Side chains at the interface of a minibinder and an alphaproteobacterial protein

A phenylalanine on one of the target's helices sits amid a hydrophobic patch, with a proline-bearing loop alongside. The target is a putative DNA-binding domain-containing protein from Alphaproteobacteria, and the design is a 71-residue minibinder with three helices. All structures and binding changes here are computed, with nothing measured in the lab.

Target sequence: MLVSQPKFSEAVLNPELPTPSGLIDPNGRPAGKRFDVYRNNVVTSLIDAMQTAFPVVHKLVGTDFFNAMAGFYVRKFPPQNPMLMFYGTGFPAFLTTFEPVAHLAYLPDVARLELARRQSYHAADAQGFDPQTLVDLPEDALLQSRFDLVPAAQIIPSDHPIQSIWHHNMIDNAHPVKSRGEIVLIFRPEFDVDATLISHSIAHFLEHLQRGETLESAYDAAQQIDNEFDLSNAITLMLSTSIINKITT

Starting binder: MSREFNGLSYEEMLEILDEFMENYEPSNPYSGGGYFSREHFVDFLNILLDYYDENDDEDPLEEYLDMLRRR

Backbone model:
């Protein structure tokens, strides 16, 4: 039997592809009834969509494993909508239950990070926040104000170094990944999605703002995590990442 | 019990896997290129075979294909 190495995962682990050369049933017919060209093209398109949605997961597991795993996923959980912009939202949950990848404990959280980056890319544009709004508010009014964050802003906490893993695989970077938890702030100041690591206290602060709490209440919550939490530095971060949508007093 | 898939016996599938594994170079867990043993691939193969055996009568993908055809 002659099977090229690039064909193994496609031939054995993908039921929609042609039987490897030299395999014919006893009646001289091609094996299997699954050689539907239209179906195969759709499956290939869905696997390509998964590679586009999860490029670091793809790299981490390798193309052969990924295409077989994605092929399994798309047949089990096909899209419910012809628009594929958000296809694969169930993929991180699938990875938590898929035993062959259980030794890659970070993999579901890397997938969550990649979904969040895609959601940020497609998020509604913000209306353009004017930083002068902060300068014009008296301090007591500012502390009682509420900060609405832009739709593109996402916070992804993990016990794993998911941003470092993502960066290591997407950007030419020779630095080794340290095995530590990371909390990732995802943002889109202009056109491109970007990410930065944030402390637990800054994450806590931002989460309280997202719940609709006042600046003072979010500050107090963050101080309980870190008594050296600096409100000016947190506001500077929000301005530099362009995550403020509007302020309500 | 003979397990067959795509005209291949289970033993033939394992032979193909072993040919694939001859050139497979696992990386470290955080780098690209995969970090799997032969046993991980065998476990995956068995999961796929079990799923397709159990679900040959139902095809969630066909509903999606029908939706695309109506467009």
């Amino acid at each position: 039997m002659l099977v090229s190495q690039p064909k193994f995962s496609e031939a054995v682990l993908n039921p929609e592809l042609p039987t490897p050369s030299g395999l014919i049933d006893p009646n001289g017919r091609p094996a299997g009834k699954r050689f539907d060209v239209y179906r195969n093209n759709v499956v290939t398109s869905l696997i390509d969509a998964m590679q586009t949605a999860f490029p670091v997961v793809h790299k981490l597991v390798g193309t052969d494993f990924f295409n077989a795993m994605a092929g399994f996923y798309v047949r089990k959980f096909p899209p419910q909508n012809p628009m594929l912009m958000f296809y694969g939202t169930g993929f991180p949950a699938f990875l938590t239950t898929f035993e062959p990848v259980a030794h890659l404990a970070y993999l579901p959280d890397v997938a969550r990070l990649e979904l969040a980056r895609r959601q940020s890319y497609h998020a509604a544009d913000a209306q353009g926040f004017d930083p002068q709004t902060l300068v014009d508010l008296p301090e007591d009014a500012l502390l009682q104000s509420r900060f609405d964050l832009v739709p593109a802003a996402q916070i992804i906490p993990s016990d794993h170094p998911i941003q470092s893993i993502w960066h290591h695989n997407m950007i030419d970077n020779a630095h080794p990944v340290k095995s530590r938890g990371e909390i990732v702030l995802i943002f889109r100041p202009e056109f491109d999605v970007d990410a930065t690591l944030i402390s637990h206290s800054i994450a806590h602060f931002l989460e309280h703002l997202q719940r609709g709490e006042t600046l003072e209440s979010a500050y107090d919550a963050a101080q309980q995590i870190d008594n050296e939490f600096d409100l000016s530095n947190a506001i500077t971060l929000m301005l530099s990442t362009s995550i403020i949508n509007k302020i309500t007093t | 019990m003979s397990r067959e898939f795509n005209g291949l016996s289970y033993e033939e599938m394992l032979e193909i896997l072993d040919e694939f594994m001859e050139n497979y170079e696992p990386s470290n867990p955080y780098s690209g290129g995969g970090y799997f043993s032969r046993e991980h691939f065998v476990d995956f193969l068995n999961i796929l075979l079990d799923y397709y055996d159990e679900n040959d009568d139902e095809d969630p993908l066909e509903e999606y294909l029908d939706m695309l055809r109506r467009r």

In the starting model, binder helix 2 lies across target F65, F72 and P100, while the loop before it reaches target H103 and N169. Helix 1 rests on target F8 and V12, and helix 3 near target R39 and P82. Each trial makes one mutation in the baseline, the best binder so far.

Does the F44P variant lose predicted affinity for the target? Yes, it does. Binder F44, in helix 2, nestles among target F65, A68, M69, F98 and P100, whereas proline makes no lasting contact and the binder shifts. Proline probably both empties the patch and disturbs the helix, since it cannot donate a backbone hydrogen bond.

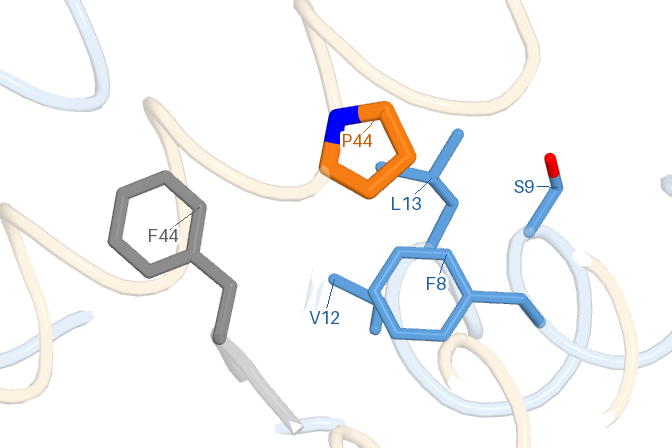
F44P near target F8, S9, V12 and L13, with the old binder laid onto the new pose, the old side chain in gray, the new in orange and target residues in blue. Dashes in these pictures mark polar contacts in a single prediction; the text counts only contacts that most of the models share.

Is F44M predicted to give a stronger binder, a weaker one or no change? A stronger binder. Methionine touches the same target residues as phenylalanine, so the contacts alone do not explain the gain. A flexible hydrophobic chain may fit the patch more comfortably than a rigid ring. F44M joins the baseline.

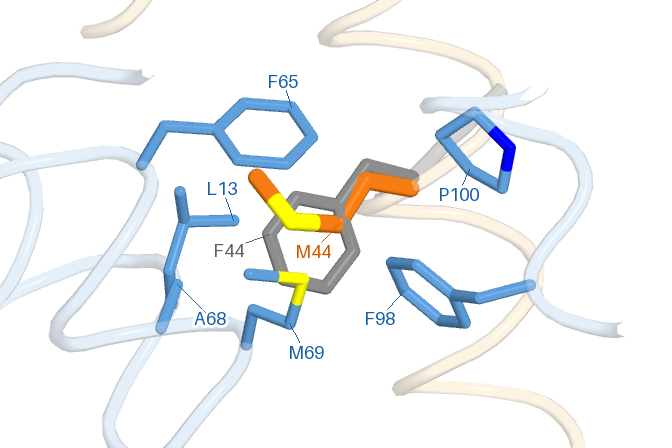
F44M among target L13, F65, A68, M69, F98 and P100.

How does R69F rank against the baseline in predicted binding? Below it. Either side chain at this helix 3 position leans on target Y38. Nearby, however, binder E62 loses its salt bridge to target R39 and binder Y64 leaves target P78. New contacts from binder D59 and P60 apparently fail to compensate, and R69 stays.

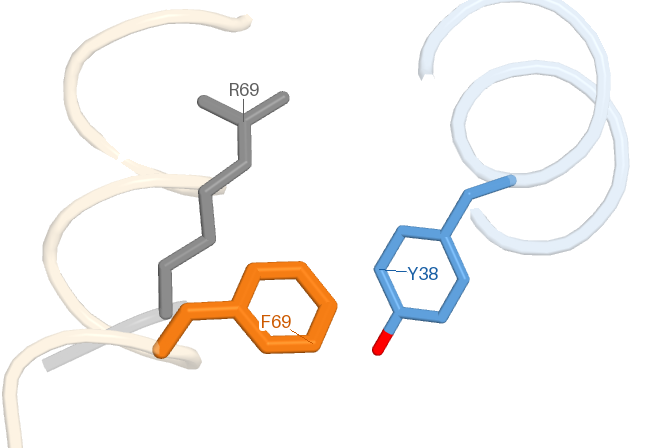
R69F beside target Y38.

Could you tell me whether D56G improves predicted affinity? Yes, it improves. In the loop after helix 2, aspartate only grazes target K33, and glycine only grazes target E16. But the binder repositions: its Y35, D43 and D57 settle against target H103, P100 and P15 respectively, while helix 1 gives up contacts with target F8 and V12. Glycine's backbone freedom may permit a turn that suits this arrangement. The baseline now carries F44M and D56G.

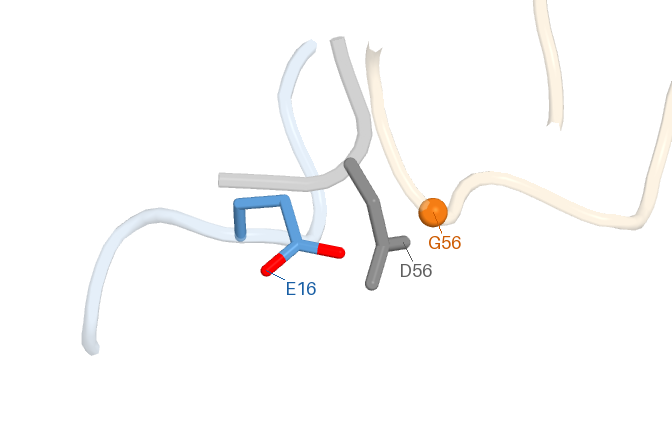
D56G beside target E16.

Does G56T cost the binder predicted affinity? Yes, affinity is lost. Threonine keeps no steady hold on the target, and the binder moves again, returning its L17 to target F8 and shedding the contacts just gained by its Y35, D43 and D57. With aspartate and threonine both behind glycine, this loop position seems to need flexibility. G56 is kept.

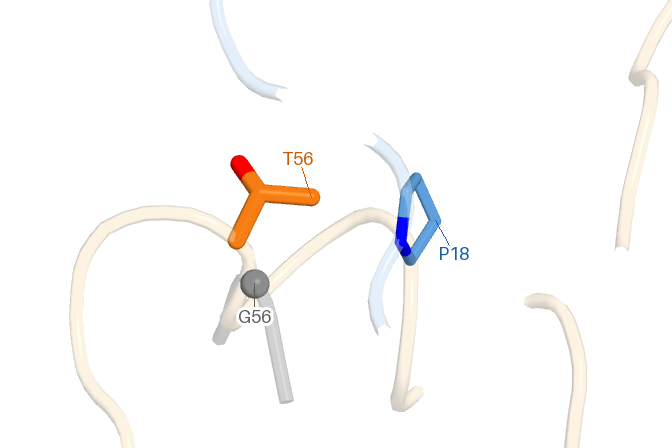
G56T near target P18, with the old binder laid onto the new pose.

Which bin does the prediction put D43F in: stronger, weaker or unchanged? Unchanged. The helix 2 aspartate rests on target P100, and phenylalanine extends that contact to target E99. The position probably lies at the rim of the interface, where a ring buries too little to matter. The baseline keeps D43.

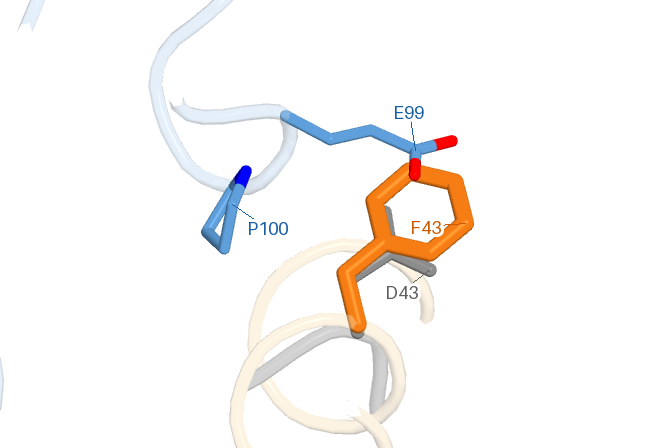
D43F beside target E99 and P100.

Where does N55T stand in modelled binding? Level with the baseline. At the end of helix 2, both small polar side chains merely brush target E16. Elsewhere, binder Y64 picks up target A68 and binder R70 loses its salt bridge to target D64, with no clear net effect. The mutation is not carried forward.

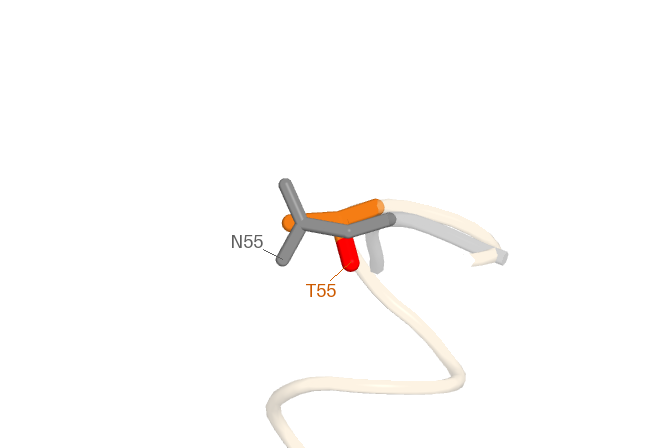
N55T, with no target residue close enough to be drawn.

Is the M44Q variant expected to lose affinity? Yes, by a large margin. Methionine lies against target F65, A68, M69 and F98, but with glutamine the binder cannot be placed reliably, so its contacts are unknown. The side chains are similar in size, which points to polarity: an amide is costly to bury without hydrogen-bond partners. M44 stays.

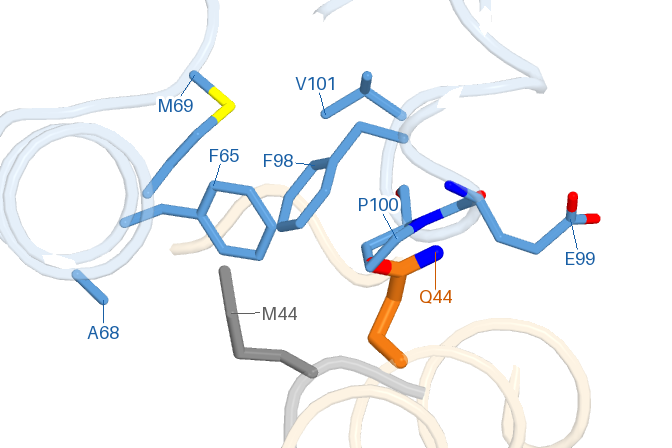
M44Q laid onto the earlier design's pose, among target F65, A68, M69, F98 and P100.

Does Y35V sort as stronger, weaker or no different in predicted binding? Weaker. In the loop before helix 2, valine keeps the backbone hydrogen bond to target H103 and the contact with target L104, but lacks the tyrosine's packing against that histidine. Binder S31, G32 and G34 also lose hydrogen bonds to target H168, N169 and L60. The ring likely braces the whole loop, and Y35 is retained.

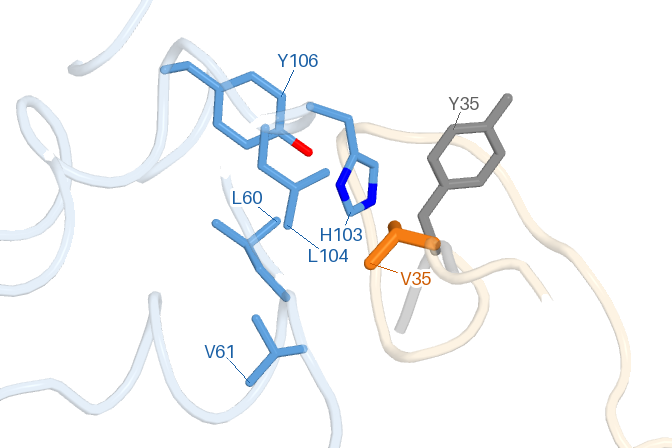
Y35V among target L60, V61, H103, L104 and Y106.

How should D59Q be ranked for predicted binding? Even with the baseline. Before and after, this helix 3 residue has only glancing contact with target N40 and R75, so its charge appears to contribute little. The baseline is unchanged.

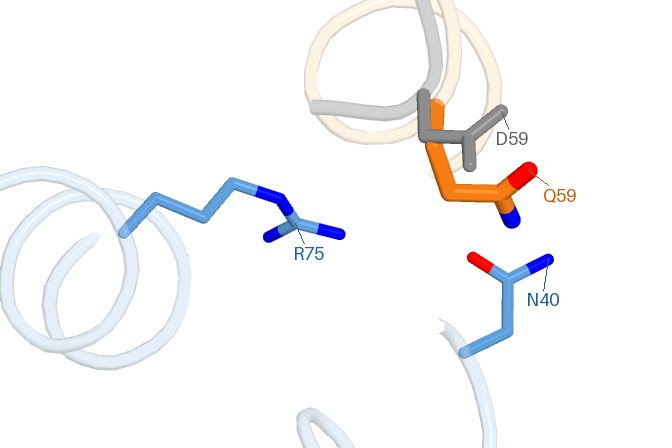
D59Q near target N40 and R75.

Would you say D57N improves computed affinity? No, it holds steady. The loop aspartate sits against target P15 and forms a salt bridge with target R75. Asparagine, nearly the same shape but neutral, keeps the proline contact without the bridge, suggesting that the charge pair is dispensable. With nothing gained, D57 remains.

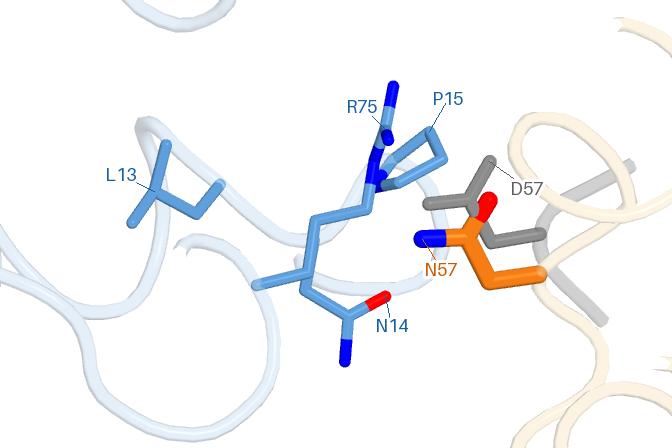
D57N near target L13, N14, P15 and R75.

Does F36Y lower the expected affinity? Yes, it falls. Binder F36 reaches from its loop into a cluster of target V61, F65, V101, H103 and L104. Tyrosine adds a hydrogen bond to the backbone of target V61 but leaves target V101 and L104, and binder Y35 no longer lies against target H103. The hydroxyl seems to displace the ring, costing more in packing than the bond repays. F36 is kept.

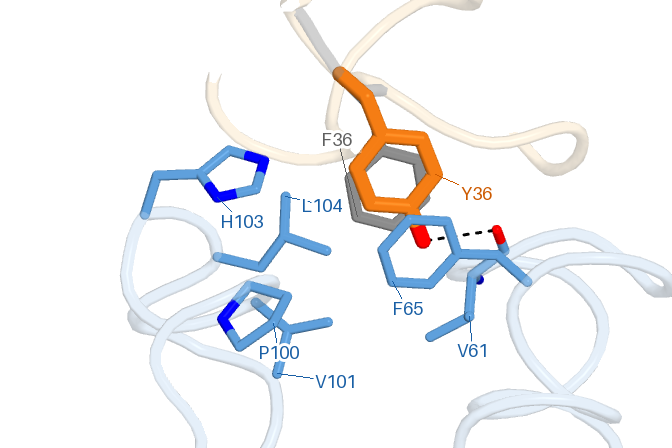
F36Y among target V61, F65, V101, H103 and L104.

Is Y51F modelled as a stronger binder, a weaker one or the same? A much weaker one. The helix 2 tyrosine lies on target F72 and R75, and phenylalanine keeps both and adds target K76. Yet the binder shifts, and its Y35, D43 and D57 lose their packing on target H103, P100 and P15. The hydroxyl appears to matter, though the contacts do not show why. Y51 stays.

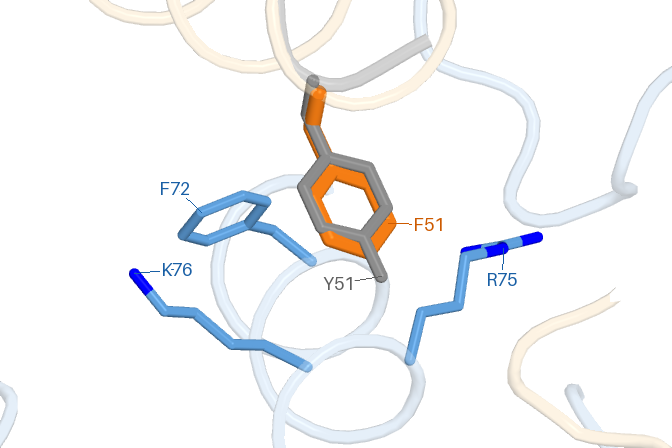
Y51F beside target F72, R75 and K76, with the old binder laid onto the new pose.

Where does D57Y rank in predicted binding? Far below the baseline. Tyrosine holds neither target P15 nor R75, and the binder moves, bringing its F5 and N6 onto that proline instead. Since asparagine gives up the salt bridge harmlessly, the ring's bulk is the likelier cause. The mutation is dropped.

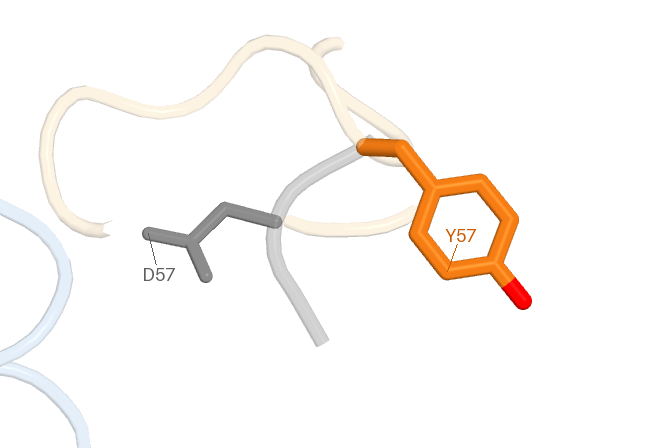
D57Y, with the old binder laid onto the new pose and no target residue close enough to be drawn.

May I ask whether N55D improves predicted affinity? No, affinity drops. The faint contact with target E16 disappears and the binder changes position, regaining helix 1 contacts with target F8 and V12 at the expense of packing by its Y35, D43 and D57. Neutral threonine is tolerated here, so the new charge may be repelled by target E16 or by the binder's own acidic loop. N55 is retained.

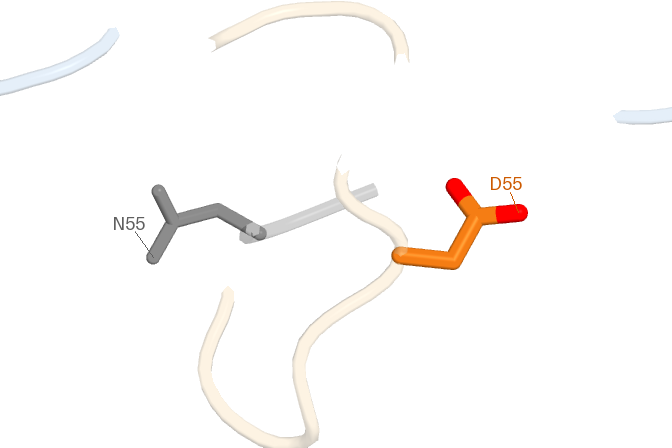
N55D, with the old binder laid onto the new pose and no target residue near enough to show.

Does the E63F variant lose modelled affinity? No, it is preserved. The helix 3 glutamate forms a salt bridge with target R75, while phenylalanine rests on target N67 and A68. The exchange seems about even, and the baseline keeps E63.

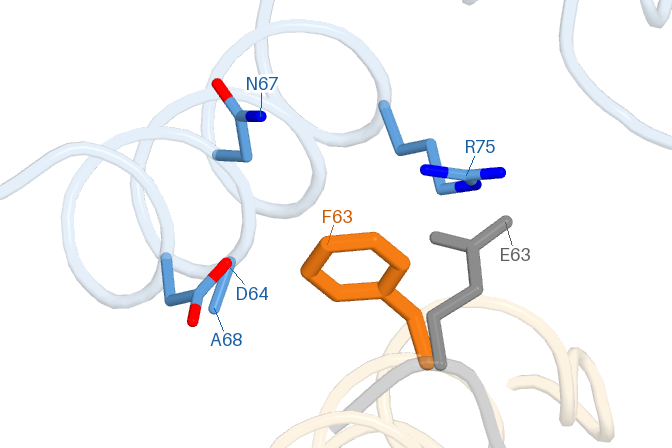
E63F near target D64, N67, A68 and R75.

The best design overall carries F44M and D56G. Its predicted binding ranks far above the start, and its interface is modelled with confidence.

Final binder: MSREFNGLSYEEMLEILDEFMENYEPSNPYSGGGYFSREHFVDMLNILLDYYDENGDEDPLEEYLDMLRRR

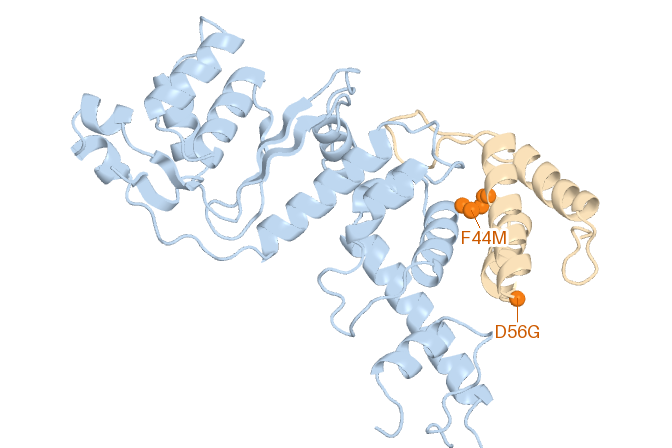
The final complex, with the target in pale blue, the binder in pale orange and the changes F44M and D56G marked by orange spheres.

What does this target want from a binder? The predictions favor a hydrogen-bonded loop followed by a helix with a hydrophobic face. In that loop, binder Y30 lies against target Y106, P161, I165 and V177, and binder residues 31 to 34 add hydrogen bonds, though none of these is varied here. Tyrosine is preferred to valine at binder position 35, and phenylalanine to tyrosine at 36, both beside target H103 and L104. On helix 2, the favored residues are a flexible, nonpolar methionine at 44 for the patch around target F65, and a tyrosine at 51 against target F72 and R75. The binder's next turn does best with a neutral residue at 55, glycine at 56 and a compact aspartate or asparagine at 57.

The predictions argue against proline or glutamine at binder position 44, removing the hydroxyl at 51, a negative charge at 55, a bulky ring at 57 and phenylalanine in place of R69. Binder positions 43, 59 and 63 accept the mutations tried without benefit, a reminder that an added contact or a salt bridge need not improve predicted binding.